Engineer: The target is a MAE-28990/MAE-18760-like HEPN domain-containing protein from Betaproteobacteria: MEELKPFDELLQPDERWQHFVFQNSSTGNIEQSSLRARYDVIASIELHSLVPEDIQSEYVTAKMLCVYAWLYYPFHQSAEQKAFSTLEMALAQKYPAAKKDGLKKLLIRAISQGVISDQGFSHIQLNTDDPMKYTRMLPEIIPSLRNAIAHGEPILHPNSVFTVRNCAEIINQLYAQST

The starting minibinder is: MKDYIVYIDDKQIFPVSLPEFPNKKQLKNLVFSLGIDKDISVKEVEKLKKGEEIKLSEKVTLKLEEIKQ

Folding the sequences together gives this model.
């Protein structure tokens, strides 16, 4: 049950971060997440310089929400929602004649034109026999995720940075093909 | 609404909140949001709902464990 944080607690980390632990592969030690570590990951994500300023500005809001999920865990959902909105904006600007098409159709269009592929995603190990394996999933799963969040489905998780990065990499592929 | 702890190879633990009776779509959405690029099967979804471990790759497993209050 989410409640407005008391004023005295506004700047304290959300208590759910106490449960977030991982093993450092170099040392074997169990570590907790930190605001600085989260900030550094989020700050490393950049949109291509050719992306228009209005899309850049919307994306910064998604990054800020992802950072401030440190203070309020539900901001993970807000960050994802803003990242999907930014992606929709970029697709609509890239395909203005089809801007009334939904997110799924616009993604299919970008994929069919060869603009998006697995090579453009940093977390994907490229398979030269099937370089579209990850990309083919996106027209079904991204709209499903966006719609779930938009309809207030109660899914809350701490990995919003993945969505924020994934949307940036799609946008960057759209604008790397600006010719 | 129910709270769960997610485990990846018992090394990465974090809380998530899911509907009391999460459906296949909601679980597939969660798995994708965790950065897992595998399309999970109906059998794998059913195992997750029972709190059983699934294998996502040679070295990666996933399990949901319900938190009781």
């Amino acid at each position: 049950m989410e409640e407005l944080k008391p004023f005295d607690e506004l700047l304290q980390p959300d208590e759910r971060w106490q449960h977030f632990v991982f093993q450092n592969s170099s040392t074997g030690n169990i570590e907790q997440s930190s605001l600085r570590a989260r900030y550094d990951v989020i700050a490393s994500i950049e949109l291509h310089s050719l992306v228009p300023e209005d899309i850049q500005s919307e994306y910064v809001t998604a990054k800020m929400l992802c950072v401030y999920a440190w203070l309020y865990y539900p901001f993970h959902q807000s960050a994802e929602q803003k990242a999907f909105s930014t992606l929709e904006m970029a697709l609509a600007q890239k395909y203005p004649a089809a801007k009334k098409d939904g997110l799924k159709k616009l993604l299919i269009r970008a994929i069919s034109q060869g603009v998006i592929s697995d090579q453009g995603f940093s977390h994907i190990q490229l398979n030269t026999d099937d370089p579209m394996k990850y990309t083919r999933m996106l027209p079904e799963i991204i709209p499903s995720l966006r719609n779930a969040i938009a309809h207030g489905e109660p899914i809350l998780h701490p990995n919003s940075v993945f969505t924020v990065r994934n949307c940036a990499e799609i946008i960057n592929q759209l604008y790397a093909q600006s010719t | 609404m129910k709270d769960y702890i997610v485990y990846i190879d018992d090394k990465q633990i974090f809380p998530v909140s899911l509907p009391e009776f999460p459906n296949k779509k909601q679980l597939k959405n969660l798995v994708f949001s965790l950065g897992i690029d595998k399309d999970i099967s109906v059998k794998e979804v059913e195992k997750l709902k029972k709190g059983e471990e699934i294998k996502l790759s040679e070295k990666v497993t996933l399990k949901l464990e319900e938190i009781k209050q």

Where do they meet?

Analyst: The binder's second strand makes backbone hydrogen bonds with target V21, Y73 and L156. Its first helix lies against target I141, L145 and the loop around H157. All structures and outcomes here are model predictions, untested by experiment.

Engineer: Round one pairs Q12M with D37F. Strand residue Q12 grazes target F20 and V21, and loop residue D37 grazes target M137.

Analyst: The predicted effect is positive, making this the running best. M12 packs against target F20 and F22, and F37 against target H123, I124, Y134, M137 and F162. Nonpolar side chains probably suit these largely hydrophobic patches, though neither substitution can be credited alone.

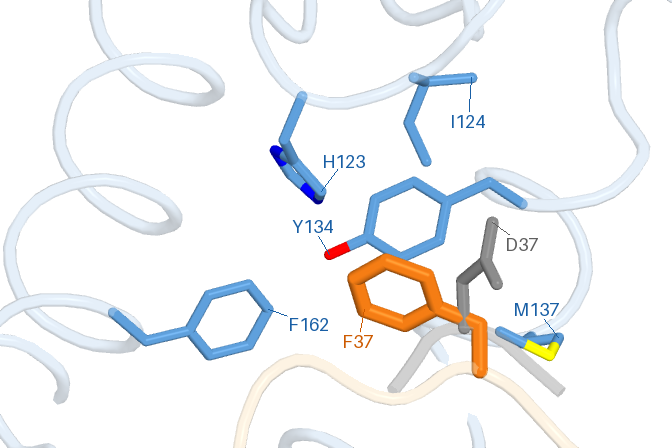
D37F beside target H123, I124, Y134, M137 and F162, with the old side chain gray, the new one orange and target residues blue. Each close-up shows one of several predicted models, with close polar atoms joined by dashes; only those that persist from model to model count as bonds in the text.

Engineer: What about L34Y, in the helix, where leucine only brushes target N159?

Analyst: The predicted effect is neutral, so L34 stays. Tyrosine rests against N159, but binder F37 loses target H123 and I124, perhaps offsetting that.

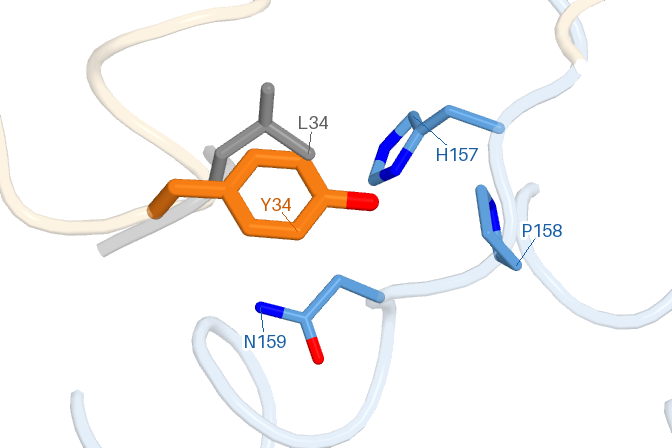
L34Y with target H157, P158 and N159.

Engineer: Next come F14L and L30W. Strand residue F14 touches target F20 and P158, and helix residue L30 touches target I155.

Analyst: Together they have a negative predicted effect and are dropped. L14 keeps both partners, and W30 adds target H157. Leucine may fill the space less well, or tryptophan may crowd the loop.

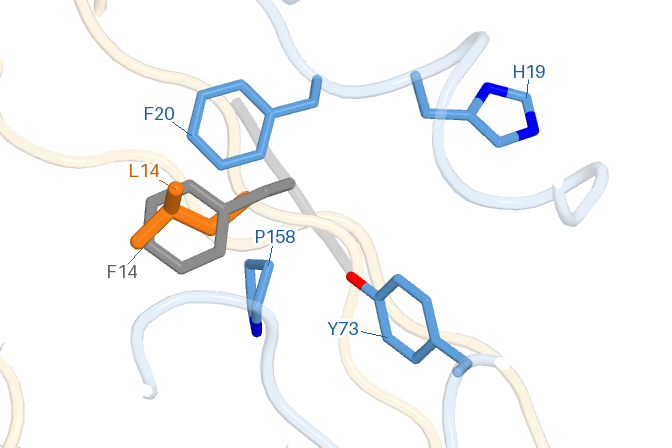
F14L near target H19, F20, Y73 and P158.

Engineer: And F32M? This helix phenylalanine lies against target Y134, M137, I141, L145 and F162.

Analyst: Its predicted effect is negative, so F32 remains. Methionine reaches target I141, S144 and L145 but loses the others. A broad ring probably covers this hydrophobic surface better than a flexible chain.

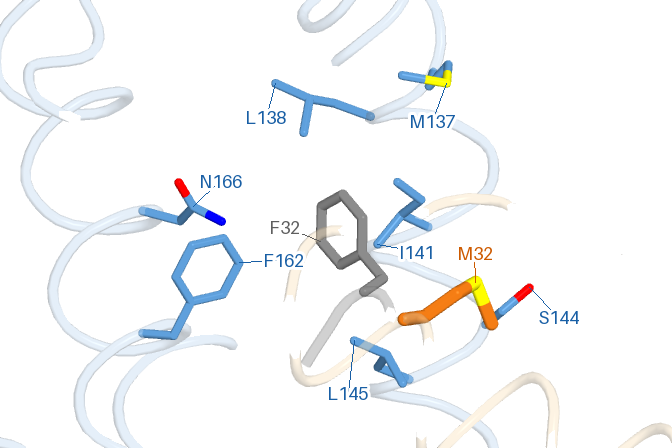
F32M among target M137, L138, I141, S144, L145, F162 and N166.

Engineer: Round five is L18A, at a strand position touching target I155.

Analyst: The predicted effect is strongly positive, and it joins the running best. Alanine still touches I155. Binder S17 gains a hydrogen bond to target R16, but that also appears in rounds that bring no improvement. The contacts don't explain the gain; possibly a smaller side chain lets the strand settle better.

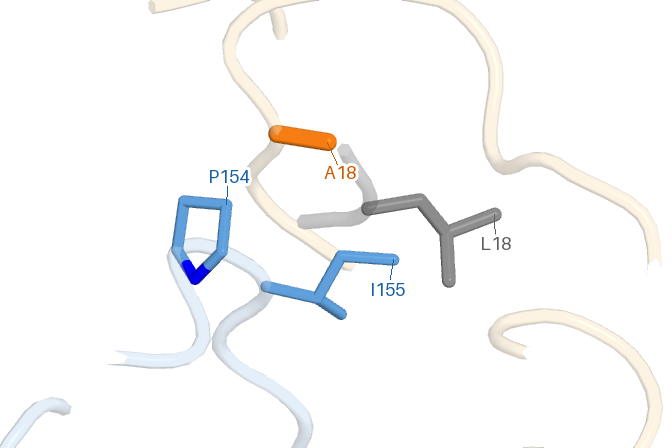
L18A next to target P154 and I155.

Engineer: Now I5L with P15V. I5, in the first strand, touches target H19. P15 touches target R16, H19 and F20, with a backbone hydrogen bond to target Y73.

Analyst: This pair has a positive predicted effect and is carried forward. L5 keeps H19, and V15 keeps everything except F20. No contact is added, but valine generally suits a strand better than proline, which may help. Their separate contributions are unknown.

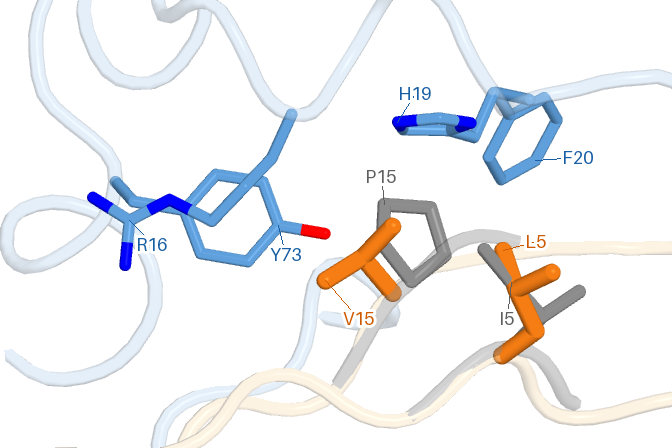
P15V and I5L with target R16, H19, F20 and Y73.

Engineer: How do I13Y and V16R fare? Both are in the second strand, where I13 packs and pairs backbones with target V21, and V16 touches target H157.

Analyst: The prediction is negative, and neither is kept. Y13 adds target H19, and binder R16 touches target I155 instead of H157. Binder K11 loses its backbone pairing with target Q23, suggesting that one or both larger residues disturb the strand.

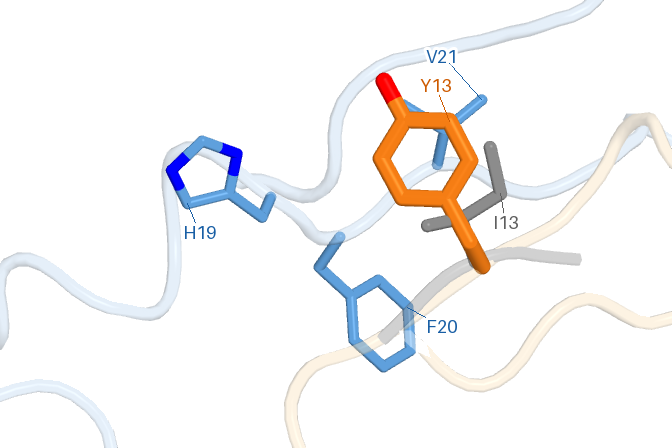
I13Y beside target H19, F20 and V21.

Engineer: Then Q26Y. This helix glutamine hydrogen-bonds to target E153 and packs against it and target I155.

Analyst: Here the predicted effect is strongly negative, so Q26 stays. Tyrosine lies against target I155 and H157, abandoning E153. Losing that polar link while pushing a ring against the loop is the likely cost.

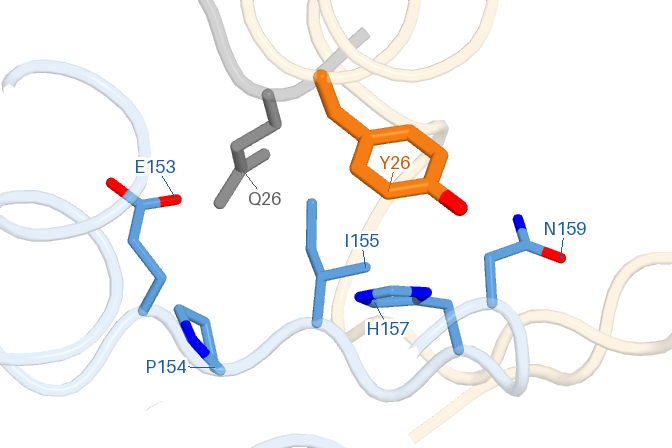
Q26Y with target E153, P154, I155, H157 and N159.

Engineer: What of L30H plus F32Y? In the running best, L30 now touches target H157, and F32 touches target I141 and L145.

Analyst: The prediction hardly moves, and the running best stands. H30 retains H157, while Y32 adds target E140 and S144. Binder S33 loses its hydrogen bond to target N159. Tyrosine seems tolerated, perhaps because the ring survives.

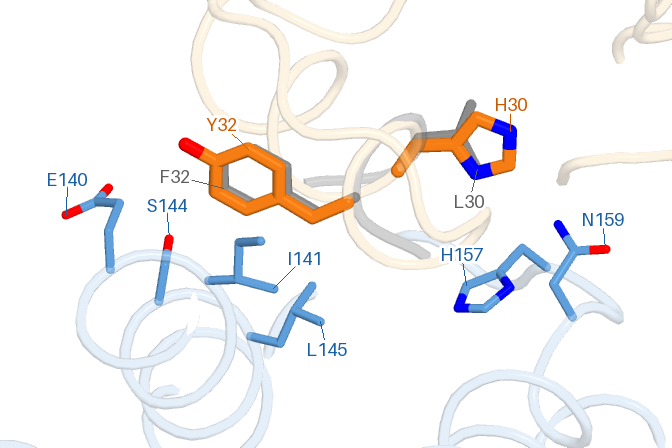
F32Y and L30H near target E140, I141, S144, L145, H157 and N159.

Engineer: Round ten combines V16A and I67M. V16 contacts target H157, and loop residue I67 contacts target H19.

Analyst: Their predicted effect is neutral, so they aren't adopted. A16 shifts to target I155, and M67 keeps H19. These look like exchanges of comparable nonpolar contacts.

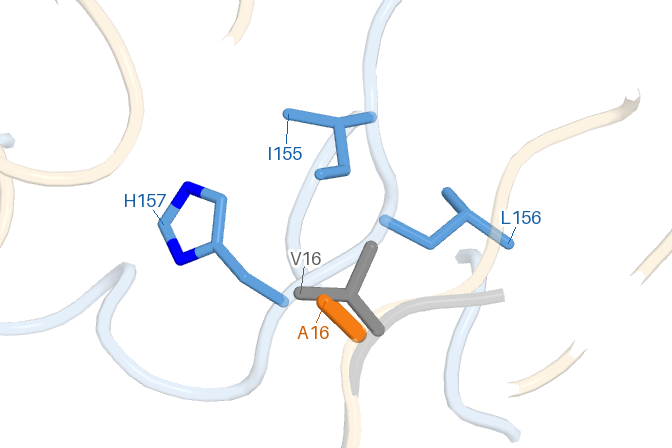
V16A alongside target I155, L156 and H157.

Engineer: Consider S17R with Q26I. S17 hydrogen-bonds to target R16 and pairs backbones with target L156, while Q26 has its bond to target E153.

Analyst: The pair comes out negative in the prediction and is discarded. R17 keeps the pairing and forms a salt bridge with target E2, but sits near the like charge of target R16. I26 packs against target E153, P154 and I155 without the hydrogen bond. Either repulsion or the lost bonds could be responsible.

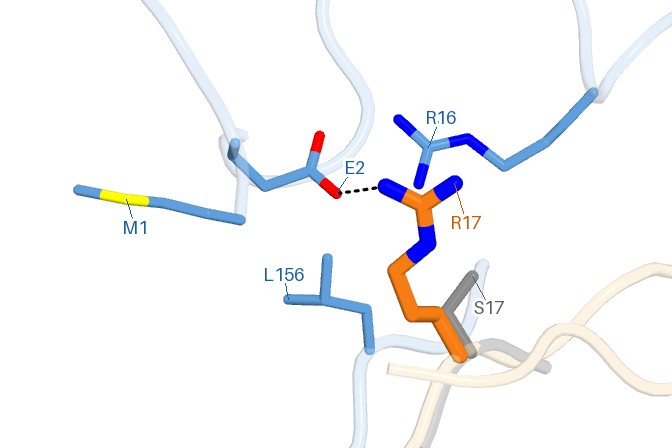
S17R with target M1, E2, R16 and L156.

Engineer: And L5V with V15I? L5 touches target H19; V15 touches target R16 and H19 and bonds through its backbone to target Y73.

Analyst: No real change is predicted, so L5 and V15 remain. V5 has no lasting target contact, while I15 preserves all of valine's. Either branched residue seems to suit position 15.

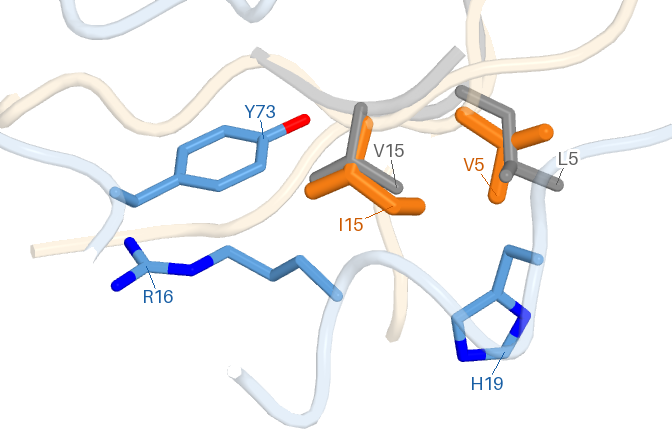
V15I and L5V near target R16, H19 and Y73.

Engineer: Next are Y4F and F37Y. Y4, in the first strand, makes no stable target contact, and F37 now rests on target M137, E140 and I141.

Analyst: The predicted effect is again neutral, leaving the running best unchanged. F4 also stays clear of the target. Y37 keeps M137 and hydrogen-bonds to E140 but loses I141, plausibly an even trade.

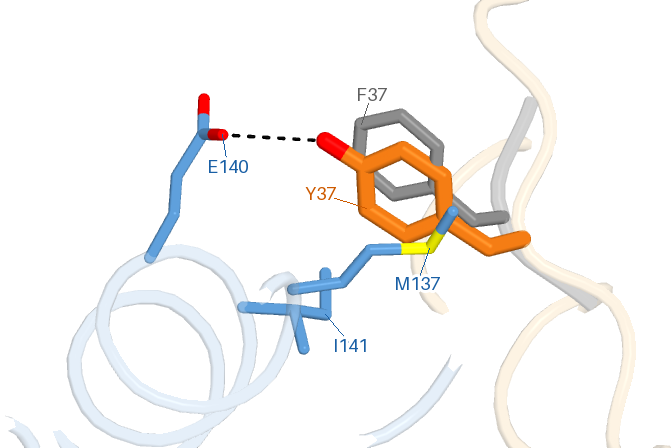
F37Y against target M137, E140 and I141.

Engineer: What happens with L34E and F37L? L34 now packs against target N159, and F37 has those same partners.

Analyst: A negative effect is predicted, and both are set aside. E34 hydrogen-bonds to N159, and L37 touches target Y134, M137 and I141. Partly burying a charge or losing the ring may outweigh the new bond.

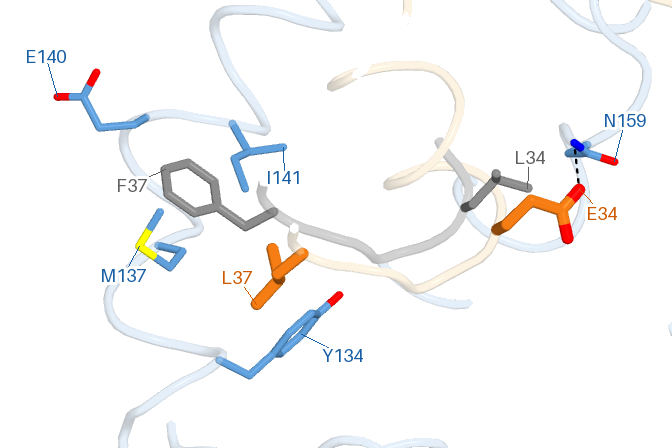
F37L and L34E with target Y134, M137, E140, I141 and N159.

Engineer: How about K59N, at a loop position with no persistent target contact?

Analyst: It is predicted to be neutral and isn't kept. Asparagine doesn't engage the target either, which probably explains why.

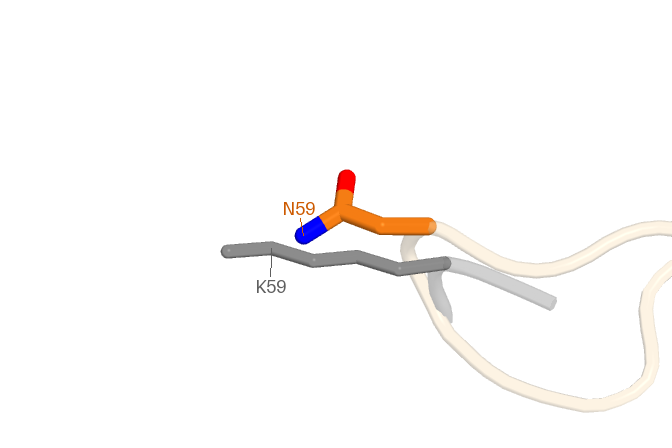
K59N, with no target residue close enough to be drawn.

Engineer: Then A18G with F32W. A18 touches target I155, and F32 touches target I141 and L145.

Analyst: The predicted result is level with the running best, which stays. G18 only skims target P154 and I155. W32 covers target E140, I141 and S144, while binder K28 loses its salt bridge with E140. A tiny residue at 18 and a larger ring at 32 appear tolerable together.

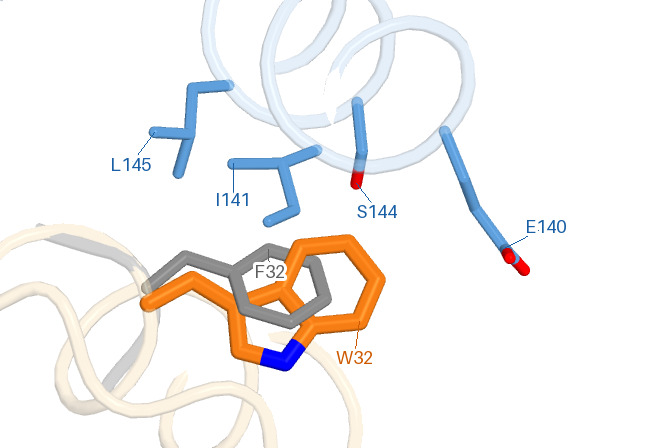
F32W beside target E140, I141, S144 and L145.

Engineer: Which design is best overall?

Analyst: The one from round six, carrying I5L, Q12M, P15V, L18A and D37F. It is predicted to be far better than the start, with a confidently modelled interface: MKDYLVYIDDKMIFVVSAPEFPNKKQLKNLVFSLGIFKDISVKEVEKLKKGEEIKLSEKVTLKLEEIKQ

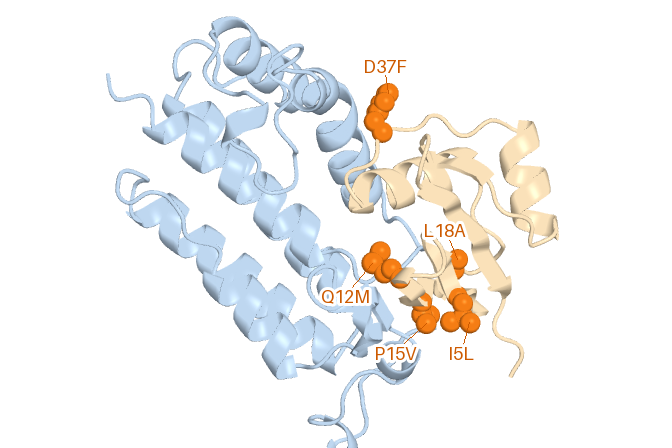
The final complex, with the target pale blue, the binder pale orange and side chains that differ from the start as orange spheres.

Engineer: So what does this target want from a binder?

Analyst: The predictions favor a strand whose backbone bonds through binder positions 11, 13, 15 and 17 to target Q23, V21, Y73 and L156. Along it, they favor a small residue at 18 and, less certainly, phenylalanine at 14, valine or isoleucine at 15, and serine at 17.

Beyond the strand, they favor glutamine at 26 facing target E153, and aromatic rings at 32 and probably 37 over the hydrophobic patch around target M137, I141 and L145.

They most clearly disfavor tyrosine at 26, leucine at 18 and methionine at 32. Leucine at 14, tryptophan at 30, tyrosine at 13, arginine at 16 or 17, isoleucine at 26, glutamate at 34 and leucine at 37 are also suspect, though each appears only in a paired substitution.